# A helical minibinder against a DUF6916 domain-containing protein

The starting design was a 68-residue minibinder that laid three helices across the strands and loops of its target, a DUF6916 domain-containing protein. All structures and binding outcomes here came from computation, not experiment.

Target sequence: MELLTLEHFAGSVNDTFAASLNEGEVPFVLVEARPLQDTRNAQRAPFSLLFRNGSAFLFPQQTYQMRHARLGEIGVFLVPVARERDGFLYQAVFN

Starting design: MSDEAEKAFRQRVRYAIKYLGPKKAREFLERMVENLKAYIDENAEYLTEEELDFLKWFLEQLEKYLAQ

This is the structural model for those sequences.
Amino acid sequence: MELLTLEHFAGSVNDTFAASLNEGEVPFVLVEARPLQDTRNAQRAPFSLLFRNGSAFLFPQQTYQMRHARLGEIGVFLVPVARERDGFLYQAVFN
Amino acid sequence: MSDEAEKAFRQRVRYAIKYLGPKKAREFLERMVENLKAYIDENAEYLTEEELDFLKWFLEQLEKYLAQ
């Protein structure tokens, strides 16, 4: 597999990524994909993704195995970074 | 941080205890503290003030629980 880049995700904003858990699938909606300042001369230009899930349940930071219709199955490390009126926002940083 | 966020934290802890049992739940939460600290350190330049505030709150909740 090639390195994932911002361009892989940019067209998928507002798409649902389904995370597989023991209890079933959990929907995470990609709401933002943005570039980060490259201060490290990384092999890949750094970027972040922001996902929304509307459950009151706080999902822990960990790698989630996600399925997306176009991108297939990918492992995404999510960290909860905000509380919304309904649910939480989760961030993935690719650097 | 809101009452709803604190309720969600307590539910997270109860779920961990139910699923893993109290000893393994405590070990899981200890690893979460370590991982959150590393995440903040590694990504400080990329975090907004709001994101950092949330992460600090979450870390504080975990540490308070684990100190019991």
């Amino acid at each position: 597999m090639e390195l994932l880049t911002l361009e892989h995700f940019a067209g998928s904003v507002n798409d649902t990524f389904a995370a597989s858990l023991n209890e079933g699938e959990v929907p995470f909606v990609l709401v933002e994909a943005r570039p980060l300042q490259d201060t490290r001369n990384a092999q890949r230009a750094p970027f972040s993704l922001l996902f929304r899930n509307g459950s009151a349940f706080l999902f822990p930071q960990q790698t989630y195995q996600m399925r997306h219709a176009r991108l297939g199955e990918i492992g995404v490390f999510l960290v909860p970074v905000a509380r919304e009126r309904d649910g939480f926002l989760y961030q993935a940083v690719f650097n | 941080m809101s009452d709803e966020a604190e309720k969600a934290f307590r539910q997270r802890v109860r779920y961990a205890i139910k699923y893993l049992g109290p000893k393994k739940a405590r070990e899981f939460l200890e690893r979460m503290v370590e991982n959150l600290k590393a995440y903040i350190d590694e990504n400080a330049e990329y975090l907004t003030e709001e994101e950092l505030d949330f992460l600090k709150w979450f870390l504080e909740q975990l540490e308070k629980y684990l100190a019991q």

Helix 1 lay against the target's Phe57, Pro60, Arg83 and Phe88. Helix 2 ran from target Pro60 and Gln61 across Val79 and Val93 to the loop bearing Thr39 and Arg40. Helix 3 covered target Leu58 and the stretch from Pro80 to Arg83. Each round mutated the running best and was compared with it.

## Helices 1 and 3 and the binder's loop

Round 1 changed leucine 55 to valine in helix 3, which was predicted to be highly damaging. Both side chains touched target Val81, but binder Glu51 lost its hydrogen bond to target Gln91, and binder Tyr46 and Leu47 engaged that residue instead. Valine is shorter and branches next to the backbone, so it may have suited the helix and its packing less well.

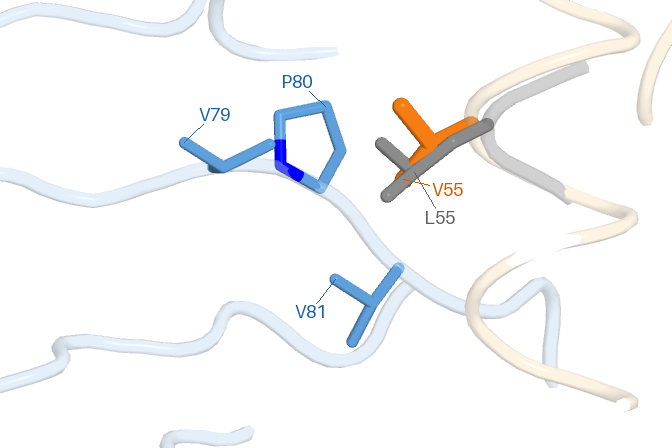
Leucine 55 to valine near target Val79, Pro80 and Val81, with the old side chain gray, the new one orange and target residues blue. Each close-up shows one of several predicted models, with close polar atoms joined by dashes; some don't hold up in repeat predictions, and the text doesn't count them.

Round 2 paired tyrosine 15 to leucine in helix 1 with leucine 47 to valine in a loop, and the prediction was severely damaging. Leu15 still met target Phe57 but could not hydrogen-bond to Glu23, while position 47 only grazed target Gln91, as before. Binder Tyr46 again replaced Glu51 as the hydrogen-bond partner of Gln91, and binder Leu36 left target Gln61. Neither mutation could be blamed individually.

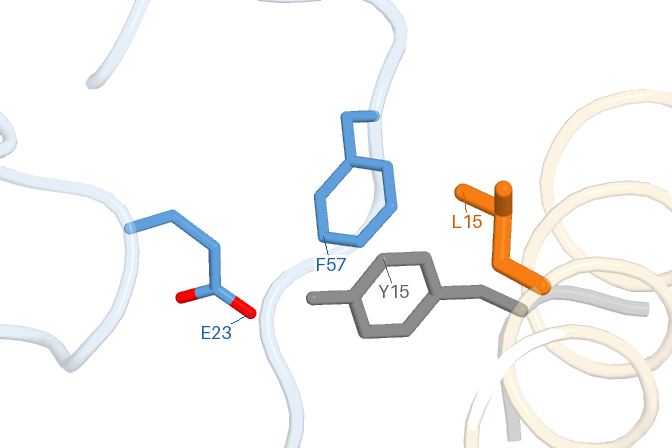
Tyrosine 15 to leucine beside target Glu23 and Phe57.

In round 3, glutamate 4 to asparagine in helix 1 was predicted to be very damaging. Asn4 made fuller contact with target Arg83 than the glutamate had, so contacts did not explain the result. Removing a negative charge near the arginine may have mattered.

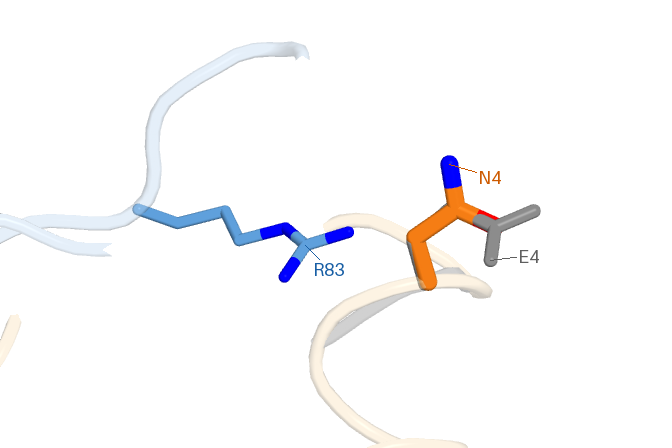
Glutamate 4 to asparagine beside target Arg83.

Leucine 55 to isoleucine, in round 4, was predicted to be damaging, though less so than valine. Ile55 reached target Val79 as well as Val81, and binder Asn43 gained a hydrogen bond to target Asn95. Isoleucine shares valine's branching, which suggested that leucine's shape counted for more than the added contacts.

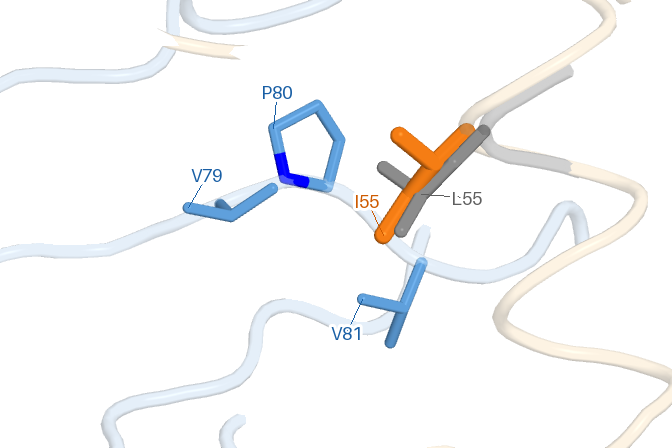
Leucine 55 to isoleucine near target Val79, Pro80 and Val81.

Round 5 shortened glutamate 50 to aspartate in helix 3 and was predicted to be damaging. Both residues merely brushed target Val81. Aspartate's weaker preference for helices was a possible cause.

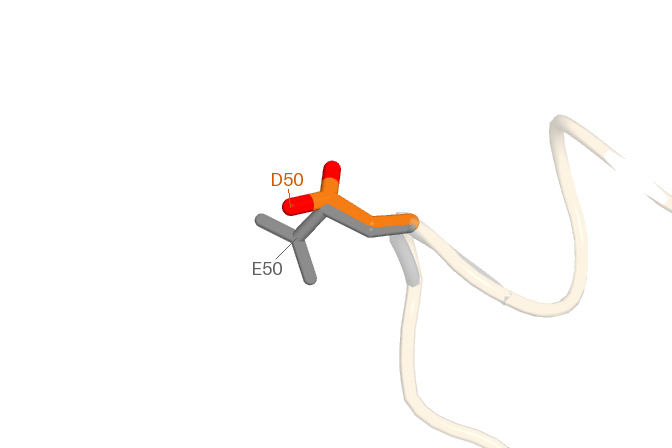
Glutamate 50 to aspartate, with no target residue near enough to be drawn.

Round 6 combined alanine 8 to phenylalanine with arginine 12 to threonine, a helix 1 pair predicted to be severely damaging. Ala8 had rested against target Phe88, and Arg12 against Phe57 and Pro60, but the variant could not be placed reliably. Crowding at position 8 or lost reach at position 12 could have been responsible.

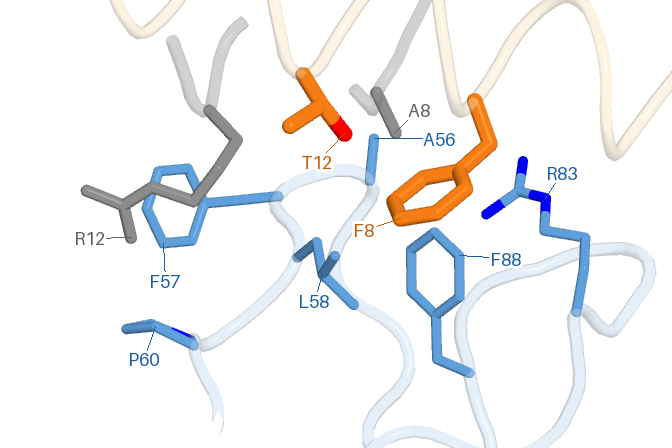
Alanine 8 to phenylalanine and arginine 12 to threonine, with target residues including Phe57, Pro60 and Phe88.

## The surface around target Pro80 and Val93

For round 7, phenylalanine 58 to glutamine in helix 3, the prediction was highly damaging. The ring had covered target Leu58 and Pro80. Glutamine instead hydrogen-bonded to the backbone of Pro80, while binder Arg12 picked up contact with Leu58. A polar bond was apparently a poor trade for a ring on this hydrophobic patch.

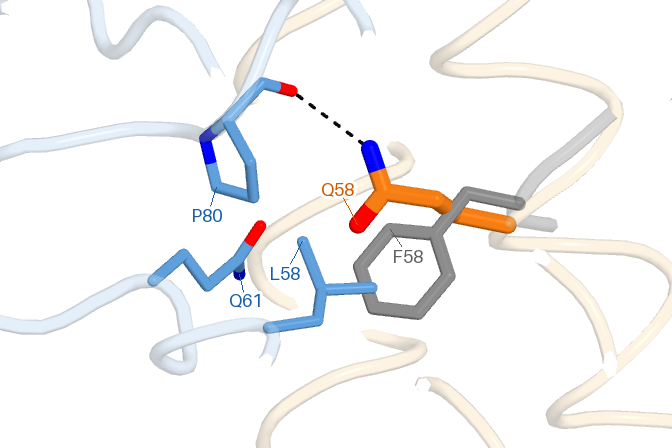
Phenylalanine 58 to glutamine near target Leu58, Gln61 and Pro80.

Round 8 changed asparagine 43 to methionine in helix 2 and was predicted to be very damaging. Both residues lay against target Val93, so the contacts offered no explanation. The site may have preferred a compact polar side chain.

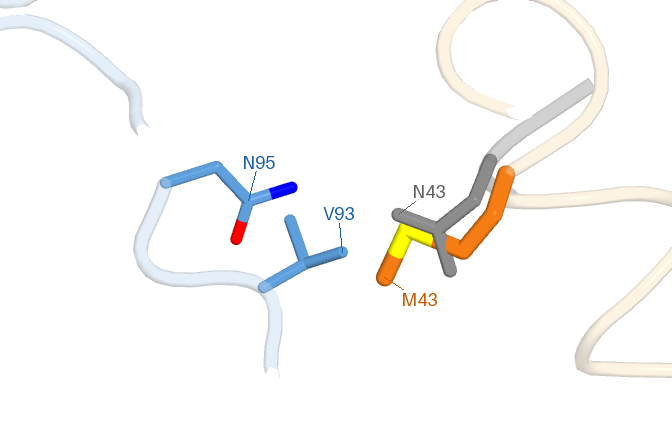
Asparagine 43 to methionine beside target Val93 and Asn95.

In round 9, leucine 36 to phenylalanine and tyrosine 39 to tryptophan, both in helix 2, were together predicted to be highly damaging. Phe36 kept target Gln61 and added Pro80, while Trp39 kept Val79 and added Phe77 and Val93. However, target Gln91 lost its hydrogen bonds to both position 39 and binder Glu51, which may have outweighed the wider packing.

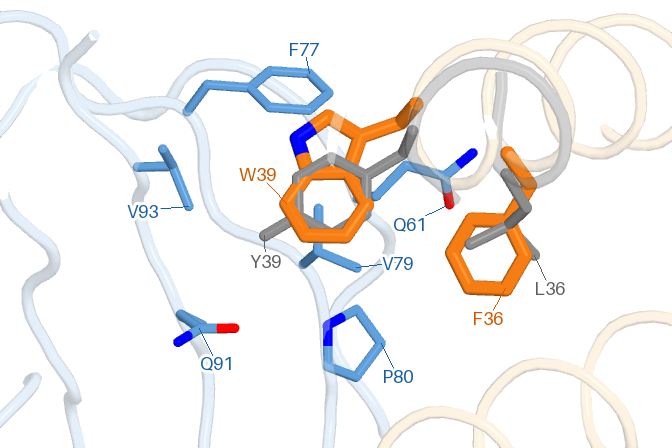
Leucine 36 to phenylalanine and tyrosine 39 to tryptophan, with target residues including Gln61, Val79 and Gln91.

Round 10 changed phenylalanine 58 to tyrosine, which was predicted to be advantageous, and this variant became the running best. Tyr58 kept the ring against target Leu58 and Pro80, the packing that glutamine had given up. No new hydrogen bond appeared, so the contacts left the gain unexplained.

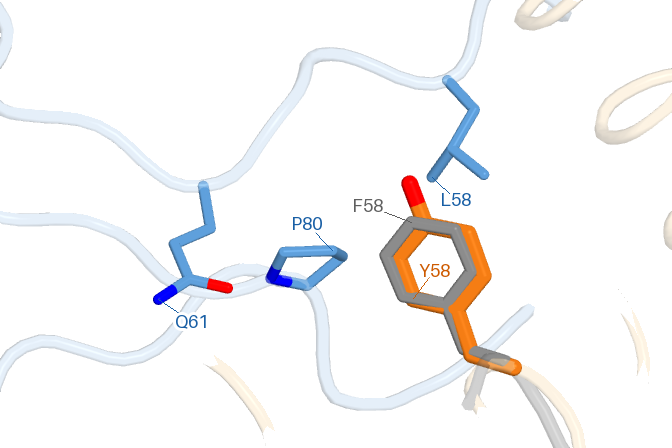
Phenylalanine 58 to tyrosine near target Leu58, Gln61 and Pro80.

## Target Arg83 and the face of helix 2

Round 11 brought together alanine 5 to glutamate in helix 1 and leucine 36 to asparagine, with a very damaging predicted outcome. Glu5 stayed against target Arg83 without forming a salt bridge. Asn36 kept only marginal contact with target Gln61, and binder Arg12 lost target Pro60. Looser packing may have contributed, but the mutations were not tested separately.

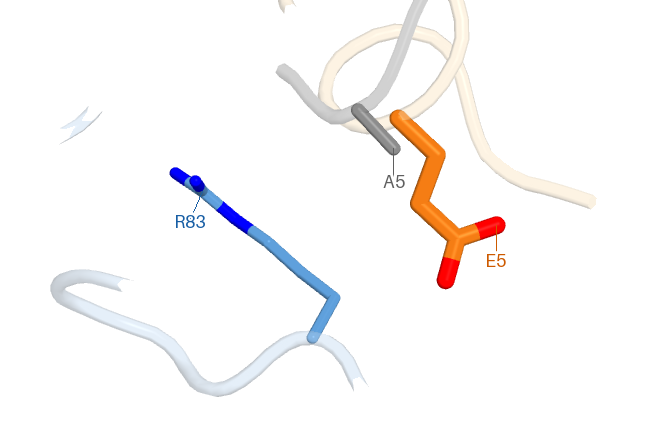
Alanine 5 to glutamate beside target Arg83.

Alanine 5 to glutamate returned in round 12 with tyrosine 39 to arginine, and this pair was predicted to be severely damaging. No dependable binding arrangement emerged. Ala5 had touched target Arg83, while Tyr39 had covered Val79 and hydrogen-bonded to Gln91. A charge might fit poorly over that valine, although Glu5 could also have been at fault.

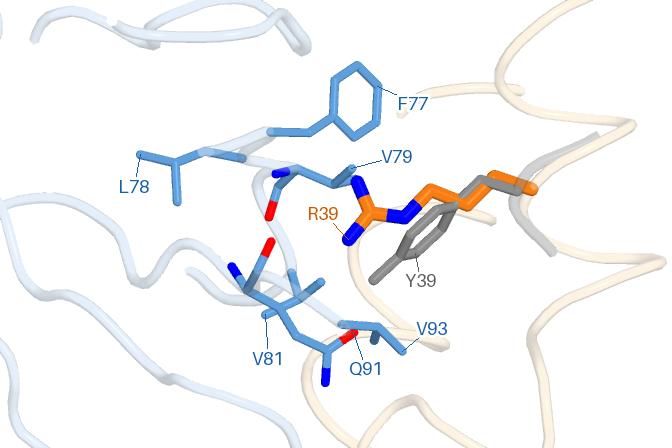
Tyrosine 39 to arginine, laid onto the earlier design's pose, with target residues including Val79, Gln91 and Val93.

In round 13, asparagine 43 to isoleucine was predicted to be highly damaging. Ile43 still touched target Val93, but binder Tyr46 lost its contact there and binder Leu36 left target Gln61. As with methionine, a hydrophobic replacement seemed unsuited to the site, despite the neighboring valine.

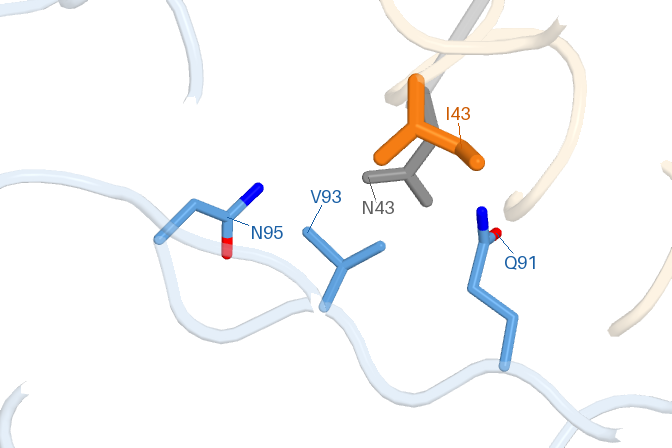
Asparagine 43 to isoleucine near target Gln91, Val93 and Asn95.

Round 14 changed alanine 5 to leucine and phenylalanine 54 to tyrosine, a combination predicted to be very damaging. Ala5 had met target Arg83, and Phe54 of helix 3 had nestled among target Pro80, Val81, Ala82 and Phe88. The variant's position on the target was uncertain. Either the larger leucine or the added hydroxyl might have lacked room.

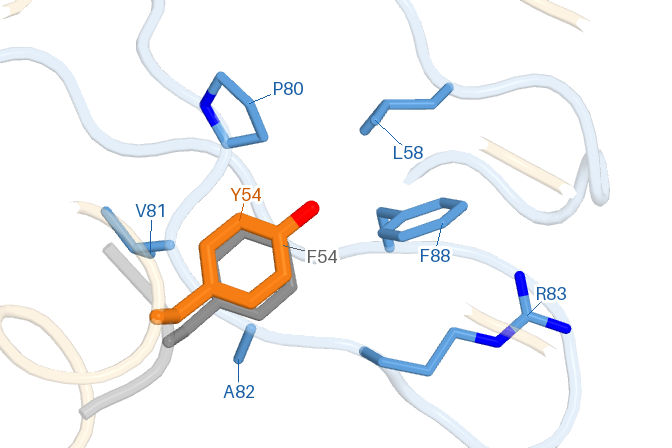
Phenylalanine 54 to tyrosine, with target residues including Pro80, Val81, Ala82 and Phe88.

## Target Phe57, Gln61 and Gln91

Round 15 paired tyrosine 15 to methionine with tyrosine 19 to serine in helix 1. These were predicted to be tolerated, with essentially no change, and were not carried forward. Met15 kept contact with target Phe57 without the hydrogen bond to Glu23, suggesting that the bond was dispensable. Position 19 had no consistent target partner before or after.

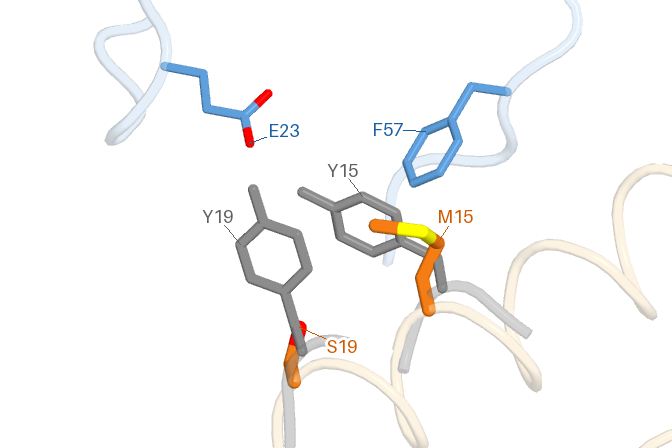
Tyrosine 15 to methionine and tyrosine 19 to serine, with target Glu23 and Phe57.

In round 16, glutamine 11 to tyrosine in helix 1 and asparagine 35 to serine in helix 2 were jointly predicted to be advantageous, and both joined Tyr58 in the running best. Gln11 had only skimmed target Ala56, whereas Tyr11 lay against Phe57. Ser35 lightly touched target Gln61, as asparagine had, and also Phe77. Binder Arg12 lost target Pro60. The new aromatic contact was a plausible source of the gain, but neither mutation was isolated.

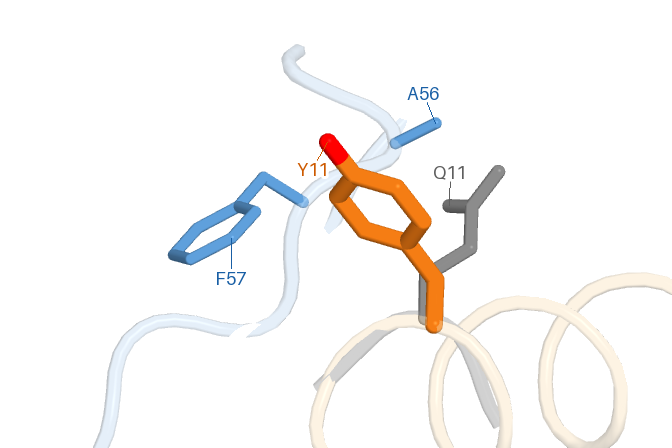
Glutamine 11 to tyrosine beside target Ala56 and Phe57.

Round 17 enlarged serine 35 to tyrosine and was predicted to be highly damaging. The ring only grazed target Gln61 and lost serine's slight contact with Phe77. Farther along, backbone hydrogen bonds disappeared between binder Glu42 and target Arg40, and between binder Tyr46 and target Gln37. The bulk may have disturbed how helix 2 sat.

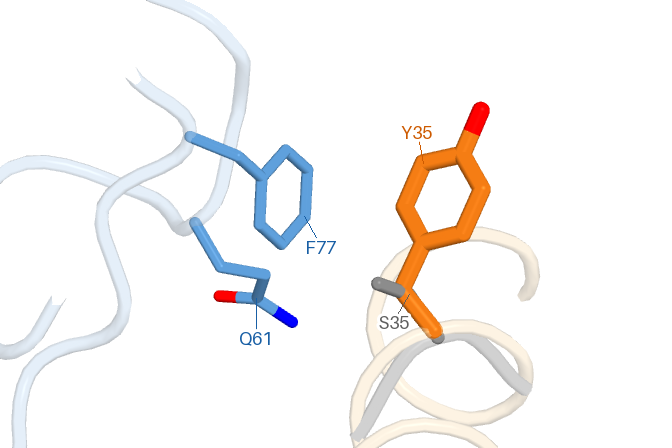
Serine 35 to tyrosine near target Gln61 and Phe77.

The charge reversal of round 18, glutamate 51 to arginine in helix 3, was predicted to be severely damaging. Glu51 had touched target Val81 and hydrogen-bonded to Gln91, but Arg51 found no stable partner. The binder shifted, separating its Asn43 from target Val93 and its Tyr46 from target Gln37. The glutamate probably helped hold the binder in place.

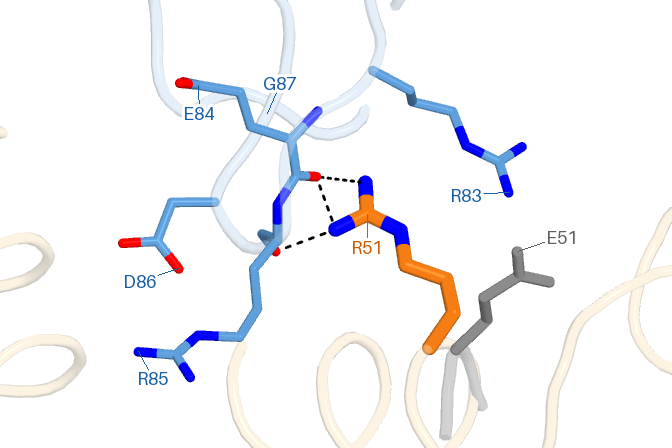
Glutamate 51 to arginine, with the old binder laid onto the new pose, near target Arg83 through Gly87.

Round 19 changed tyrosine 15 to phenylalanine, which was predicted to be tolerated with no real difference, so Tyr15 stayed. Phe15 retained contact with target Phe57 and gave up the hydrogen bond to Glu23. This supported the inference that the bond contributed little, and made its loss an unlikely explanation for round 2.

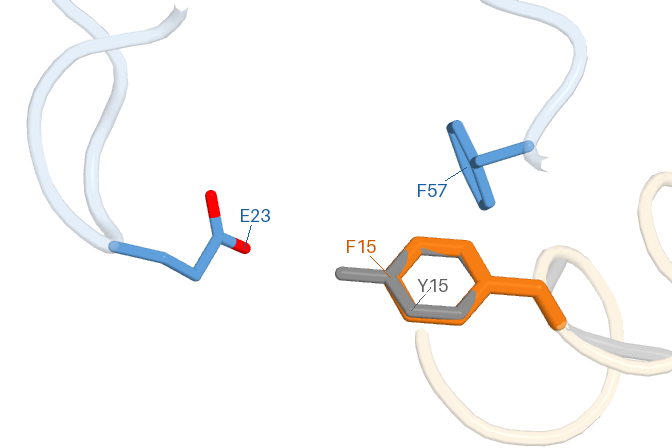
Tyrosine 15 to phenylalanine beside target Glu23 and Phe57.

## The complex and the target's preferences

The best design overall came from round 16 and carried glutamine 11 to tyrosine, asparagine 35 to serine and phenylalanine 58 to tyrosine. It was predicted to bind better than the start, with a confidently modelled interface.

Final design: MSDEAEKAFRYRVRYAIKYLGPKKAREFLERMVESLKAYIDENAEYLTEEELDFLKWYLEQLEKYLAQ

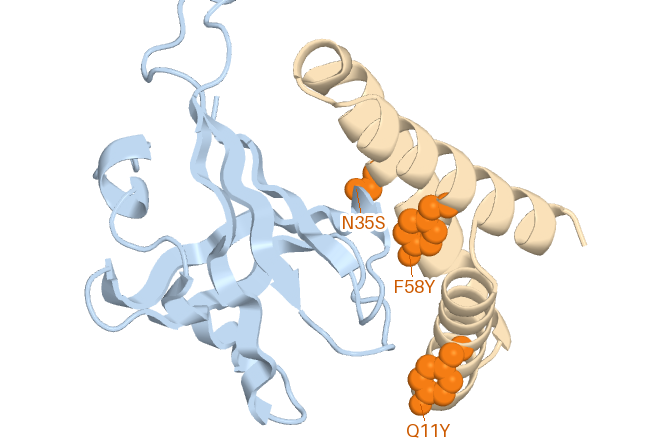
The whole final complex, with the target pale blue, the binder pale orange and side chains that differ from the start as orange spheres.

The predictions favored an aromatic ring at binder position 58, preferably tyrosine, over target Leu58 and Pro80. They favored leucine at 55 against target Val81, asparagine at 43 beside Val93, and glutamate at 51 bonded to Gln91. Around target Phe57, tyrosine and phenylalanine both served at binder position 15, as did methionine alongside Ser19. Tyr11 was favored together with a small serine at 35.

Binder Ala5, Ala8, Arg12, Leu36, Tyr39 and Phe54 also carried the interface and looked worth keeping, although they were only ever mutated in pairs. Binder Glu42, Glu45 and Tyr46, never mutated, supplied polar contacts along target Arg34 to Arg40.

The predictions disfavored valine or isoleucine at 55, hydrophobic replacements at 43, glutamine at 58, a bulky ring at 35 and a positive charge at 51. They also argued for keeping the peripheral glutamates at 4 and 50, and against extra packing that came at the expense of the hydrogen bonds from binder Tyr39 and Glu51 to target Gln91.